The target is the LytR/AlgR family response regulator transcription factor from Tellurirhabdus bombi.

Target sequence: MKKDILVYLTGEGNYTWLHYLDGNKHLTAQTLKFLQTLLPNYIRIHKSILVNPACIRMIRAFPDSLSGAVVLHDGTELPVSRRRWASMRGQLMRTHYSMKPAYS

Starting antibody Fv, with heavy (HC) and light (LC) chains each numbered sequentially: VH: EVQLVESGGGLVQPGGSLRLSCAASGYTFRSSAINWVRQAPGKGLEWVGWITPDKGDKTYAADFKRRFTFSLDTSKSTAYLQMNSLRAEDTAVYYCAKDVNDDDDDGNYIGVWGQGTLVTVSS VL: DIQMTQSPSSLSASVGDRVTITCSASQDILEILNWYQQKPGKAPKVLIYFANRLESGVPSRFSGSGSGTDFTLTISSLQPEDFATYYCQQQFELPFTFGQGTKVEIK

Structure prediction before any mutation:
Amino acid sequence: MKKDILVYLTGEGNYTWLHYLDGNKHLTAQTLKFLQTLLPNYIRIHKSILVNPACIRMIRAFPDSLSGAVVLHDGTELPVSRRRWASMRGQLMRTHYSMKPAYS
Amino acid sequence: EVQLVESGGGLVQPGGSLRLSCAASGYTFRSSAINWVRQAPGKGLEWVGWITPDKGDKTYAADFKRRFTFSLDTSKSTAYLQMNSLRAEDTAVYYCAKDVNDDDDDGNYIGVWGQGTLVTVSS
Amino acid sequence: DIQMTQSPSSLSASVGDRVTITCSASQDILEILNWYQQKPGKAPKVLIYFANRLESGVPSRFSGSGSGTDFTLTISSLQPEDFATYYCQQQFELPFTFGQGTKVEIK
Repeated sequence: MKKDILVYLTGEGNYTWLHYLDGNKHLTAQTLKFLQTLLPNYIRIHKSILVNPACIRMIRAFPDSLSGAVVLHDGTELPVSRRRWASMRGQLMRTHYSMKPAYS
Repeated sequence: EVQLVESGGGLVQPGGSLRLSCAASGYTFRSSAINWVRQAPGKGLEWVGWITPDKGDKTYAADFKRRFTFSLDTSKSTAYLQMNSLRAEDTAVYYCAKDVNDDDDDGNYIGVWGQGTLVTVSS
Repeated sequence: DIQMTQSPSSLSASVGDRVTITCSASQDILEILNWYQQKPGKAPKVLIYFANRLESGVPSRFSGSGSGTDFTLTISSLQPEDFATYYCQQQFELPFTFGQGTKVEIK
């Protein structure tokens, strides 16, 4: 069985969707908050989104709304909440700049 | 004290139907998912599926999806398992079991089990 | 579906022995693995949750370890009441799945 890289997690009530590199998604009954404690290197960019920083291709800023997004290697755009953008954009920029894609 | 009590098991012929009940007490019923787990005589544990009392979301293991249906009566703090088109291989003890979420942990695990109810499918 | 494989299927040990049971997952489940004890004719009872957290009321001779795909349940000094079957179970990804069980017999 081929293992895959967990790219990002999206919370939905008491459920969390696990989004894998191969495009598959699977459901867990664990909260996003709990999973974040087990994935300390992942970045909480939104109240409902936790992302693997190694999977970020680039960061997009929206100056008019003082917000941003992360763009994954497959082109998927994930919003960064306004509150988190204000405090985290420097970290996100350094992470993107200093990291190579984790894909092989 | 948290308690889960299954009932409704018995002898049924192949092709028949049976409804199991899981009466819950000692906790806020809407706060925890109810799992159904079965165990054939002399065999291991098999997860049948679950229902979340808050939203009523249901997930079934693939083998049961067409024949088994979960439901709730929140006014009675009771979960139900409707089993249809029963087969000899459905003979098992059926457990209901609740997820536990400790405030300190924030995670969910199956932590409280009922005593089980036996279903026998035989001609 | 995530397959859970326990080893050994059964074992015999003496009172006072250290007993180790292993559980392997077919993919990474982080630390979201639980251990259950079941005595004949009884419902399962949780011992350990999230790989290494001891359930309230469970004797401290029980411990769990592991992360990712490989997990261990240890009984540091086997007691007569520990005669039972032990199951691991992942709760990381639906559908939840159990190992096949390990029967512990006291010699």

All structures and binding outcomes are predicted by a computer model of the interface, not measured.

## Trial 1: HC 105 and 108

Where HC Asp105→Gln and Asn108→Asp are made, predicted affinity falls. HC Gln105 rests against target Phe34, which the aspartate only grazes. HC Asp108 keeps the main-chain hydrogen bond to target Gln30 but loses the side-chain bond to the backbone of target Ala29. Replacing an amide with a charged group that cannot donate that bond may be the cost, although neither substitution is tested alone.

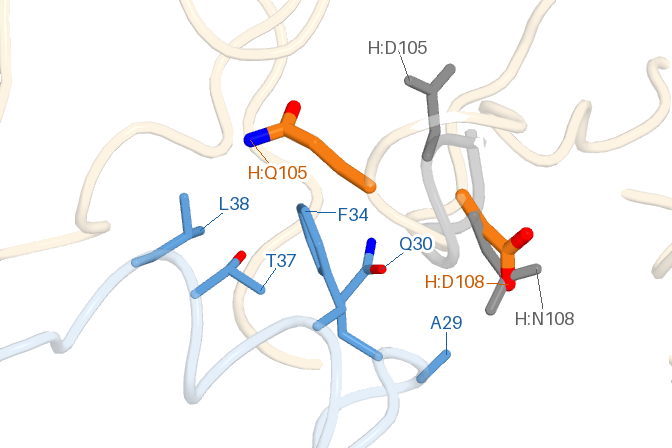
HC Asp105→Gln and Asn108→Asp near target Ala29, Gln30 and Phe34, with old side chains gray, new ones orange and target residues blue. Each close-up shows one of several predicted models, with close polar atoms joined by dashes; the description keeps to bonds found in a majority of the models.

## Trial 2: HC 108 and LC 32

Here HC Asn108→Asp with LC Ile32→Val sharply lowers predicted binding. The model cannot place this variant reliably. In the working design, still the starting sequence, LC Ile32 lies against target Gln30, Phe34 and Leu38. Valine is one carbon smaller and may underfill that site, while the HC substitution again removes a hydrogen-bond donor.

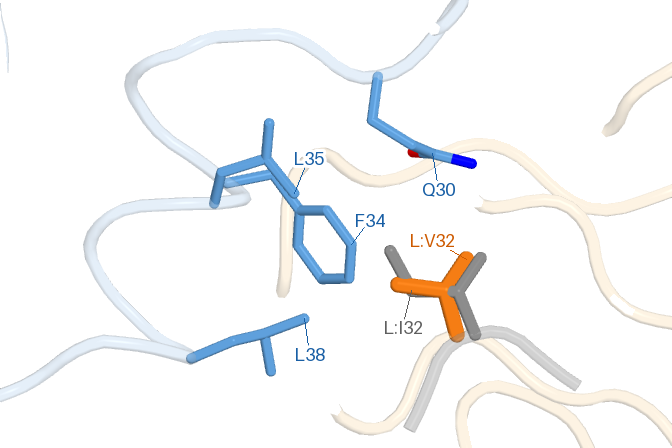
LC Ile32→Val beside target Gln30, Phe34, Leu35 and Leu38.

## Trial 3: LC 30 and 50

After LC Leu30→Tyr and Phe50→Leu, the binder is expected to show a large loss in affinity. LC Tyr30 still meets target Leu39 but trades target Leu38 for Leu6, while LC Leu50 stays on target Phe34. LC Glu93 loses its hydrogen bond to target His26 and settles against target Leu18 and Tyr20. The bulkier, more polar tyrosine may fit this leucine-rich patch poorly, but its effect is not isolated.

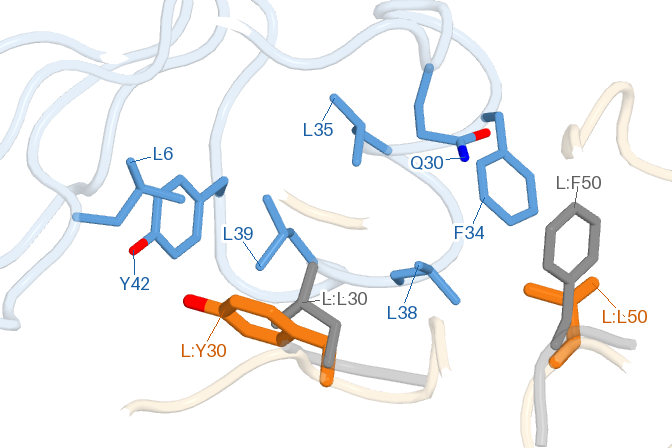
LC Leu30→Tyr and Phe50→Leu with target Leu6, Phe34, Leu38 and Leu39.

## Trial 4: HC 105 and LC 92

The variant with HC Asp105→Ser and LC Phe92→His is predicted to bind less tightly than the working design. HC Ser105 gains packing with target Phe34, and LC His92 retains the contacts with target Leu18 and Thr28. New contacts form with target Ala29, Thr31 and Leu38, but LC Glu93 loses its bond to target His26 and LC Leu94 its packing against target Leu27. A more polar ring may unsettle this stretch of CDR-L3, though the serine could also contribute.

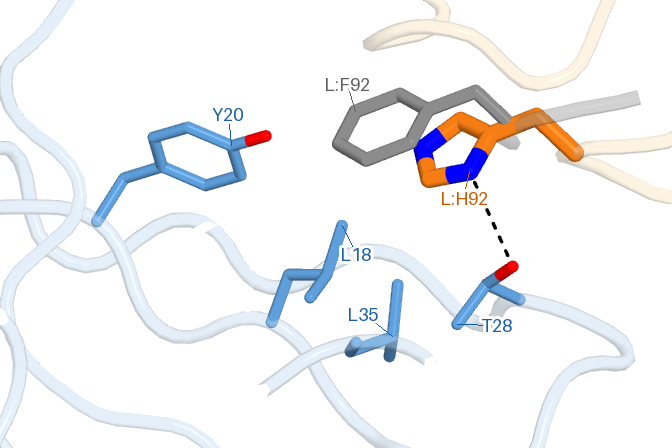
LC Phe92→His among target Leu18, Tyr20, Thr28 and Leu35.

## Trial 5: HC 106, LC 30 and LC 50

Where HC Asp106→Glu joins LC Leu30→Tyr and Phe50→Leu, modelled affinity drops steeply. No dependable binding orientation emerges, so it is unclear whether glutamate could keep the salt bridge that HC Asp106 makes with target Lys33. The LC pair is already very unfavorable in trial 3, and lengthening the HC acid does not rescue it.

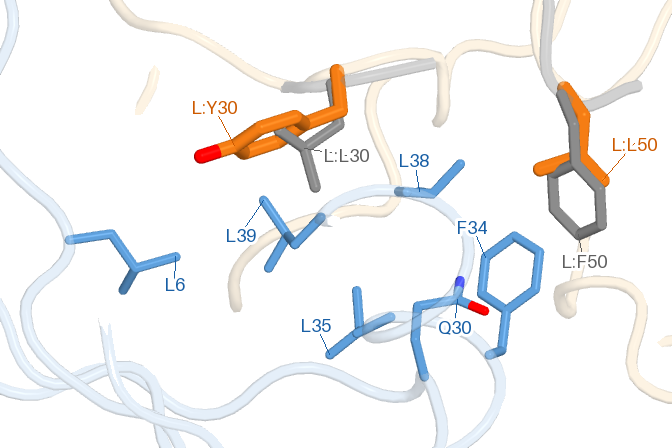
LC Leu30→Tyr and Phe50→Leu near target Phe34, Leu38 and Leu39.

## Trial 6: HC 106

Here HC Asp106→Gly raises predicted binding. The salt bridge to target Lys33 disappears, and glycine merely brushes target Phe34, so the contacts do not explain the gain. An exposed ion pair often contributes little, and removing one acid from a run of aspartates may ease repulsion within CDR-H3. The substitution enters the working design.

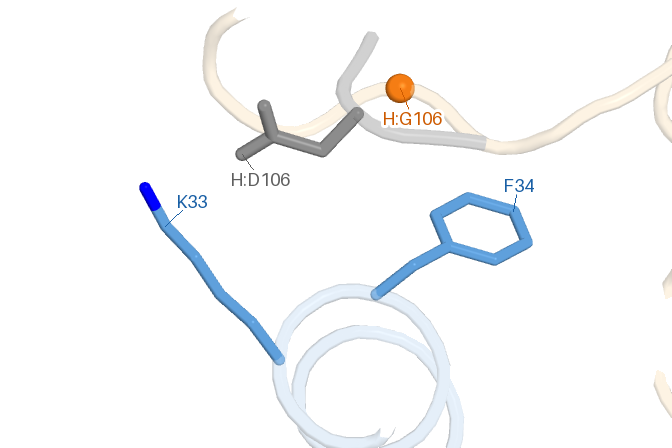
HC Asp106→Gly beside target Lys33 and Phe34.

## Trial 7: HC 107, HC 108 and LC 94

After HC Gly107→Asp, HC Asn108→Tyr and LC Leu94→Pro, computed affinity falls far below that of the working design. The HC adds contacts, with Asp107 hydrogen bonding to target Thr31 and Tyr108 lying against target Tyr15 and Ala29. Proline, however, has no backbone NH, and LC 94 loses its main-chain bond to target Leu27. The LC also gives up bonds to target His26 and Gln30, and LC Ile32 leaves target Phe34. These losses plausibly outweigh the gains.

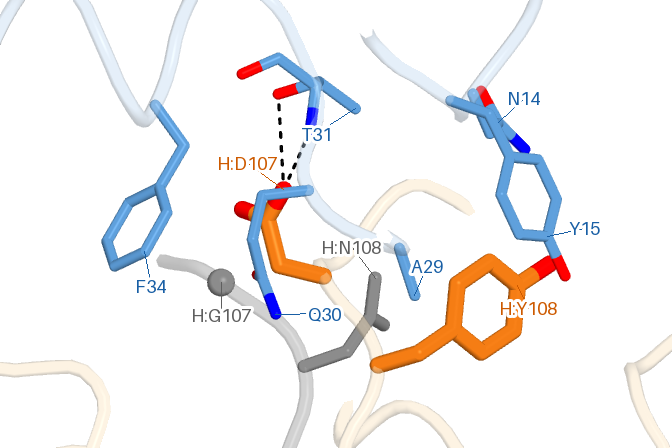
HC Gly107→Asp and Asn108→Tyr with target Tyr15, Ala29, Gln30, Thr31 and Phe34.

## Trial 8: LC 91

The LC Gln91→Thr variant is expected to bind less tightly than the working design. Its main-chain hydrogen bond to target Gln30 persists, and LC Glu93 gains contact with target Leu18, so the contacts offer no clear cause. A short, β-branched side chain may support the CDR-L3 conformation less well.

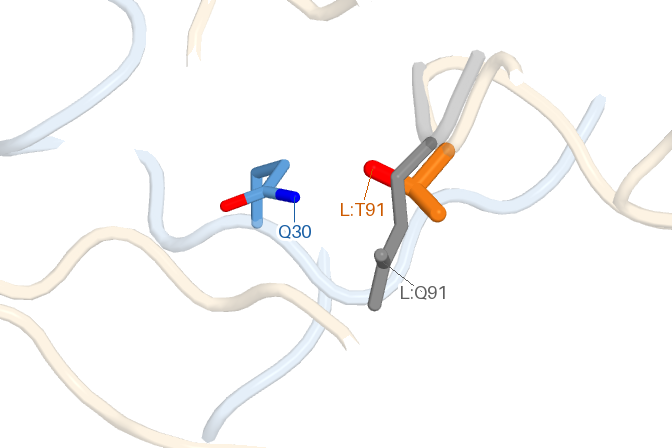
LC Gln91→Thr next to target Gln30.

## Trial 9: HC 106

Where HC Gly106→Trp is made, predicted affinity is roughly preserved. The indole leans on target Lys33. Hydrogen bonds appear from HC Asp54 to target Asn14 and from LC Gln27 to target Tyr20, while HC Thr52 leaves target Tyr15. Since the smallest and largest residues perform alike, the gain in trial 6 probably reflects removal of aspartate more than any need for flexibility. The working design keeps glycine.

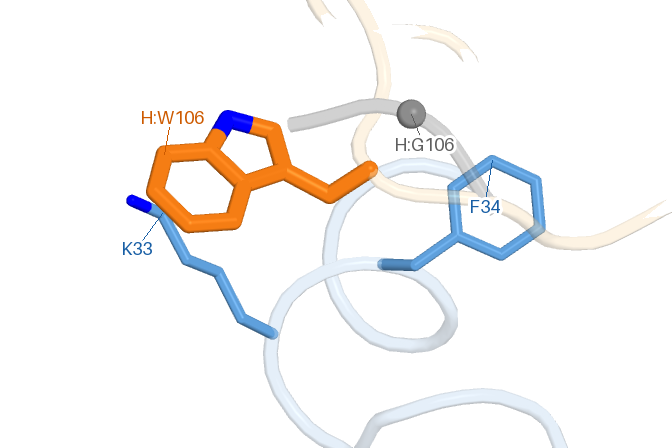
HC Gly106→Trp beside target Lys33 and Phe34.

## Trial 10: LC 92

Here LC Phe92→Leu lowers modelled binding. Leucine keeps both the packing against target Leu18 and the main-chain bond to target Thr28, leaving no lost contact to account for the result. The aromatic ring may cover this hydrophobic surface more fully, at least in the present sequence background.

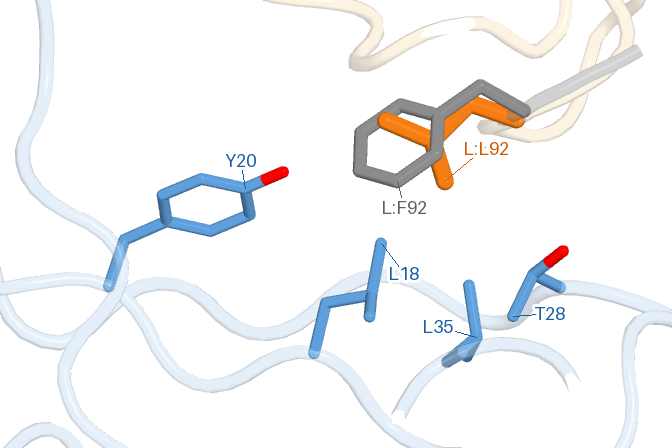
LC Phe92→Leu among target Leu18, Tyr20, Thr28 and Leu35.

## Trial 11: HC 108, LC 50 and LC 91

After HC Asn108→Gln, LC Phe50→Val and LC Gln91→Glu, the binder shows a predicted gain in affinity over the working design. HC Gln108 retains an amide and its bond to the backbone of target Ala29, LC Val50 still reaches target Phe34, and both HC Gln108 and LC Glu91 keep main-chain bonds to target Gln30. New hydrogen bonds link HC Asp105 to target Thr37 and LC Gln27 to target Tyr20, suggesting a subtly better overall fit. No single substitution can be credited, and all three are carried forward.

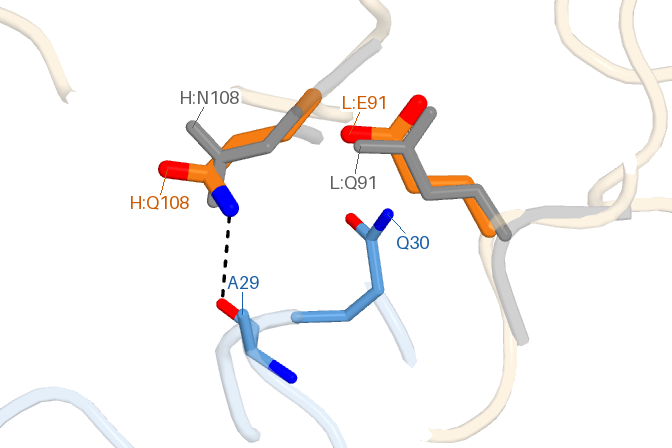
HC Asn108→Gln and LC Gln91→Glu with target Ala29 and Gln30.

## Trial 12: HC 107, LC 31 and LC 32

The variant with HC Gly107→Asp, LC Glu31→Leu and LC Ile32→Val is predicted to bind far less tightly than the working design. Its placement is too uncertain to assign contacts. Beforehand, HC Gly107 and LC Glu31 only skim the target, whereas LC Ile32 is seated against target Gln30, Phe34 and Leu38. HC Asp107 and LC Val32 each appear in an earlier large loss, so either could be responsible, and LC Leu31 is not excluded.

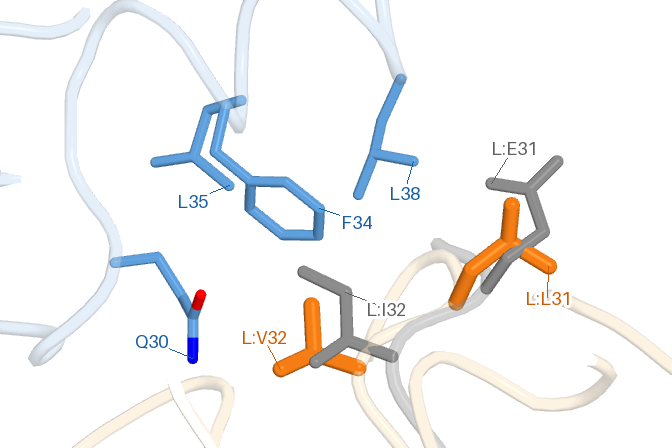
LC Glu31→Leu and Ile32→Val near target Gln30, Phe34 and Leu38.

## Trial 13: HC 57 and LC 32

Where HC Asp57→Asn and LC Ile32→Asp are made, computed affinity falls sharply. The model settles on no trustworthy complex. The HC change, next to target Tyr15, preserves side-chain shape. The LC change puts a charge where isoleucine meets nonpolar target Phe34 and Leu38, making it the likelier cause on chemical grounds.

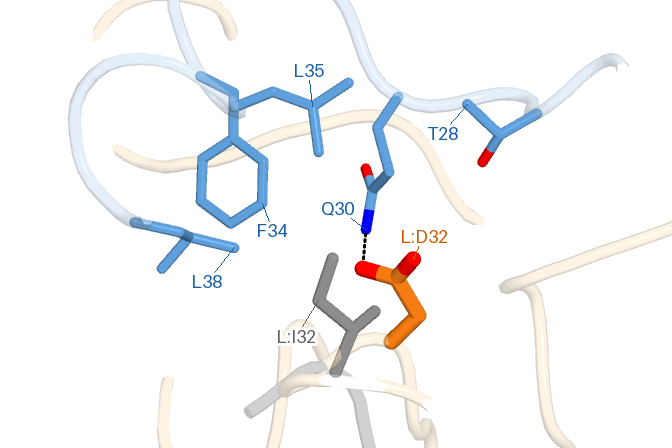
LC Ile32→Asp with target Gln30, Phe34, Leu35 and Leu38.

## Trial 14: LC 92

Here LC Phe92→Leu keeps predicted binding about steady. Contacts with target Leu18 and Thr28 again survive, although LC Gln27 loses its bond to target Tyr20. The same substitution is unfavorable in trial 10, so the ring's value apparently depends on the changes from trial 11, which include neighboring LC Glu91. Phenylalanine stays in the working design.

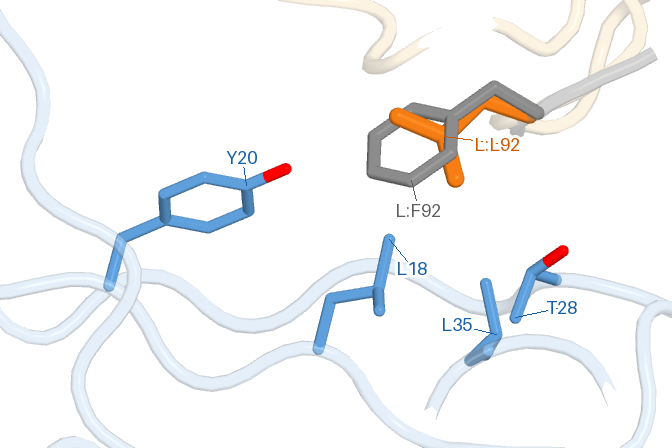
LC Phe92→Leu beside target Leu18, Tyr20 and Thr28.

## Trial 15: LC 91 and 92

After LC Glu91→Ala and Phe92→Arg, the binder is expected to lose much of its affinity. Both positions keep their main-chain bonds, but LC Arg92 leaves target Leu18 and hydrogen bonds to target Tyr20. The binder moves on the target, separating HC Asp57 from target Tyr15 and HC Asp105 from target Phe34 and Thr37. A charge at a hydrophobic contact, weaker loop support from alanine, or both may drive that movement.

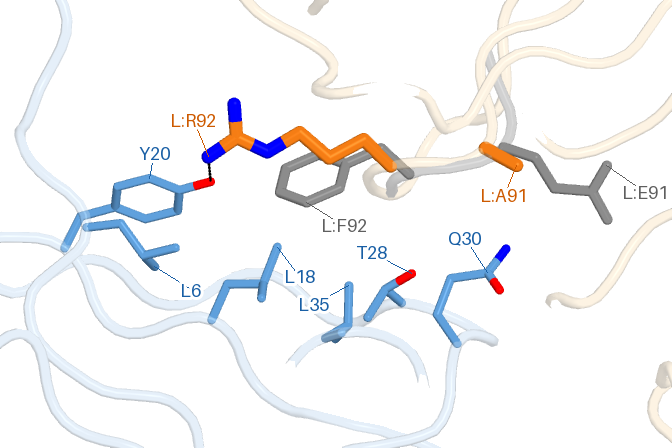
LC Glu91→Ala and Phe92→Arg with target Leu18, Tyr20, Thr28 and Gln30.

## Trial 16: HC 105 and LC 30

The variant with HC Asp105→Gly and LC Leu30→Met should, by prediction, bind far less tightly than the working design. LC Met30 still lies against target Leu38 and Leu39, but HC Gly105 gives up packing with target Phe34 and the bond to target Thr37. Also lost are the bonds from HC Gln108 to target Ala29 and from LC Gln27 and Glu93 to target Tyr20. Three consecutive glycines may leave CDR-H3 too mobile, though methionine may share the cost.

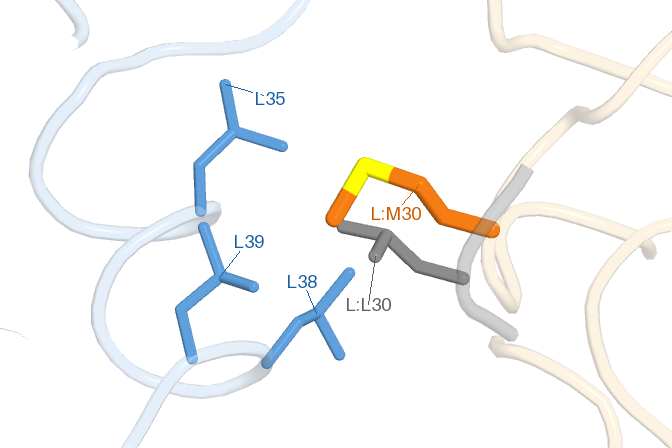
LC Leu30→Met beside target Leu35, Leu38 and Leu39.

## Trial 17: HC 57 and 105

Where HC Asp57→Met and Asp105→Glu are made, predicted affinity climbs. HC Met57 stays against target Tyr15, and its nonpolar thioether may suit that ring better than a carboxylate does. HC Glu105 only grazes target Phe34 and lacks the bond to target Thr37, while HC Gln108 loses its bond to target Ala29. Those bonds thus appear dispensable. The substitutions are not separated, and both enter the working design.

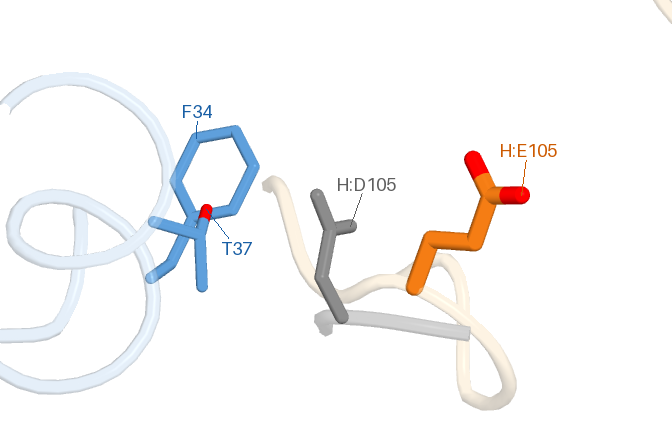
HC Asp105→Glu near target Phe34 and Thr37.

## Trial 18: HC 57, 99 and 105

Here HC Met57→Asp, Asp99→Gln and Glu105→Asp lower modelled binding. HC Asp105 regains packing with target Phe34, HC Gln108 bonds again to target Ala29, and LC Leu94 joins HC Asp57 against target Tyr15. HC Gln99 lacks even the aspartate's faint contact with target Ala29. Two substitutions reverse trial 17, so the loss fits a preference for methionine at target Tyr15 without isolating it. The working design is unchanged.

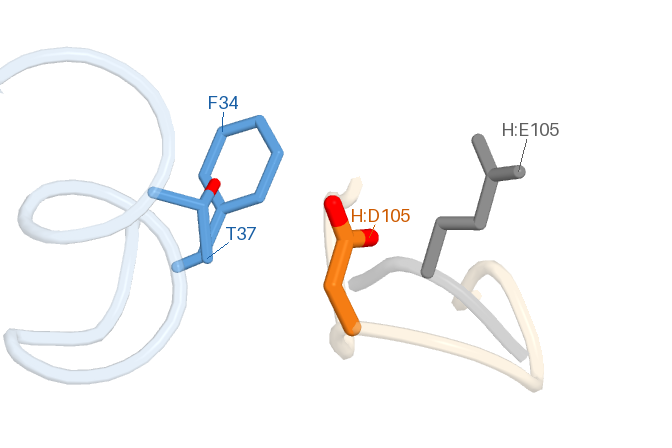
HC Glu105→Asp near target Phe34 and Thr37.

## Final design

The best design is that of trial 17, which has a confidently modelled interface and is predicted to bind far better than the start. It carries HC Asp57→Met, Asp105→Glu, Asp106→Gly and Asn108→Gln, together with LC Phe50→Val and Gln91→Glu.

Final sequence: VH: EVQLVESGGGLVQPGGSLRLSCAASGYTFRSSAINWVRQAPGKGLEWVGWITPDKGMKTYAADFKRRFTFSLDTSKSTAYLQMNSLRAEDTAVYYCAKDVNDDDEGGQYIGVWGQGTLVTVSS VL: DIQMTQSPSSLSASVGDRVTITCSASQDILEILNWYQQKPGKAPKVLIYVANRLESGVPSRFSGSGSGTDFTLTISSLQPEDFATYYCQQEFELPFTFGQGTKVEIK

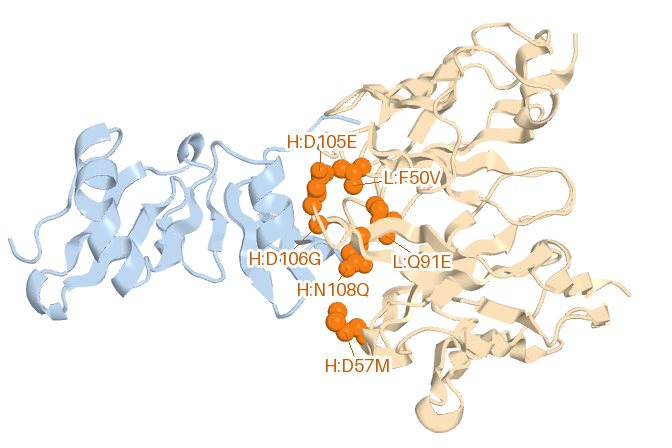
The final complex, with the target pale blue, the binder pale orange and side chains that differ from the start as orange spheres.

## What the predictions favor

The predictions favor hydrophobic side chains against target Phe34, Leu38 and Leu39, supplied by LC Leu30, Ile32 and Val50. Every variant altering LC 30 or 32 fares much worse, although always alongside other substitutions. Target Tyr15 is covered by HC Trp50, Thr52 and Met57, a largely nonpolar surface.

Main-chain hydrogen bonds appear to set the register: LC 94 to target Leu27, LC 92 to target Thr28, and LC 91 and HC 108 to target Gln30. The favored side chains are glutamate or glutamine at LC 91, phenylalanine at LC 92 (or leucine, depending on background), leucine at LC 94 and a neutral amide at HC 108. LC Gln27 and Glu93 add polar contacts to target Tyr20. The best designs keep an acid at HC 105 and glycine at HC 107, while HC 106 does better with glycine or tryptophan than with aspartate.

The predictions disfavor threonine at LC 91 and, on evidence from combined substitutions, proline at LC 94, histidine or arginine at LC 92, and aspartate at LC 32, HC 107 or HC 108. Overall, they reward preserving the hydrophobic packing and main-chain pairing more consistently than adding side-chain hydrogen bonds or keeping a salt bridge.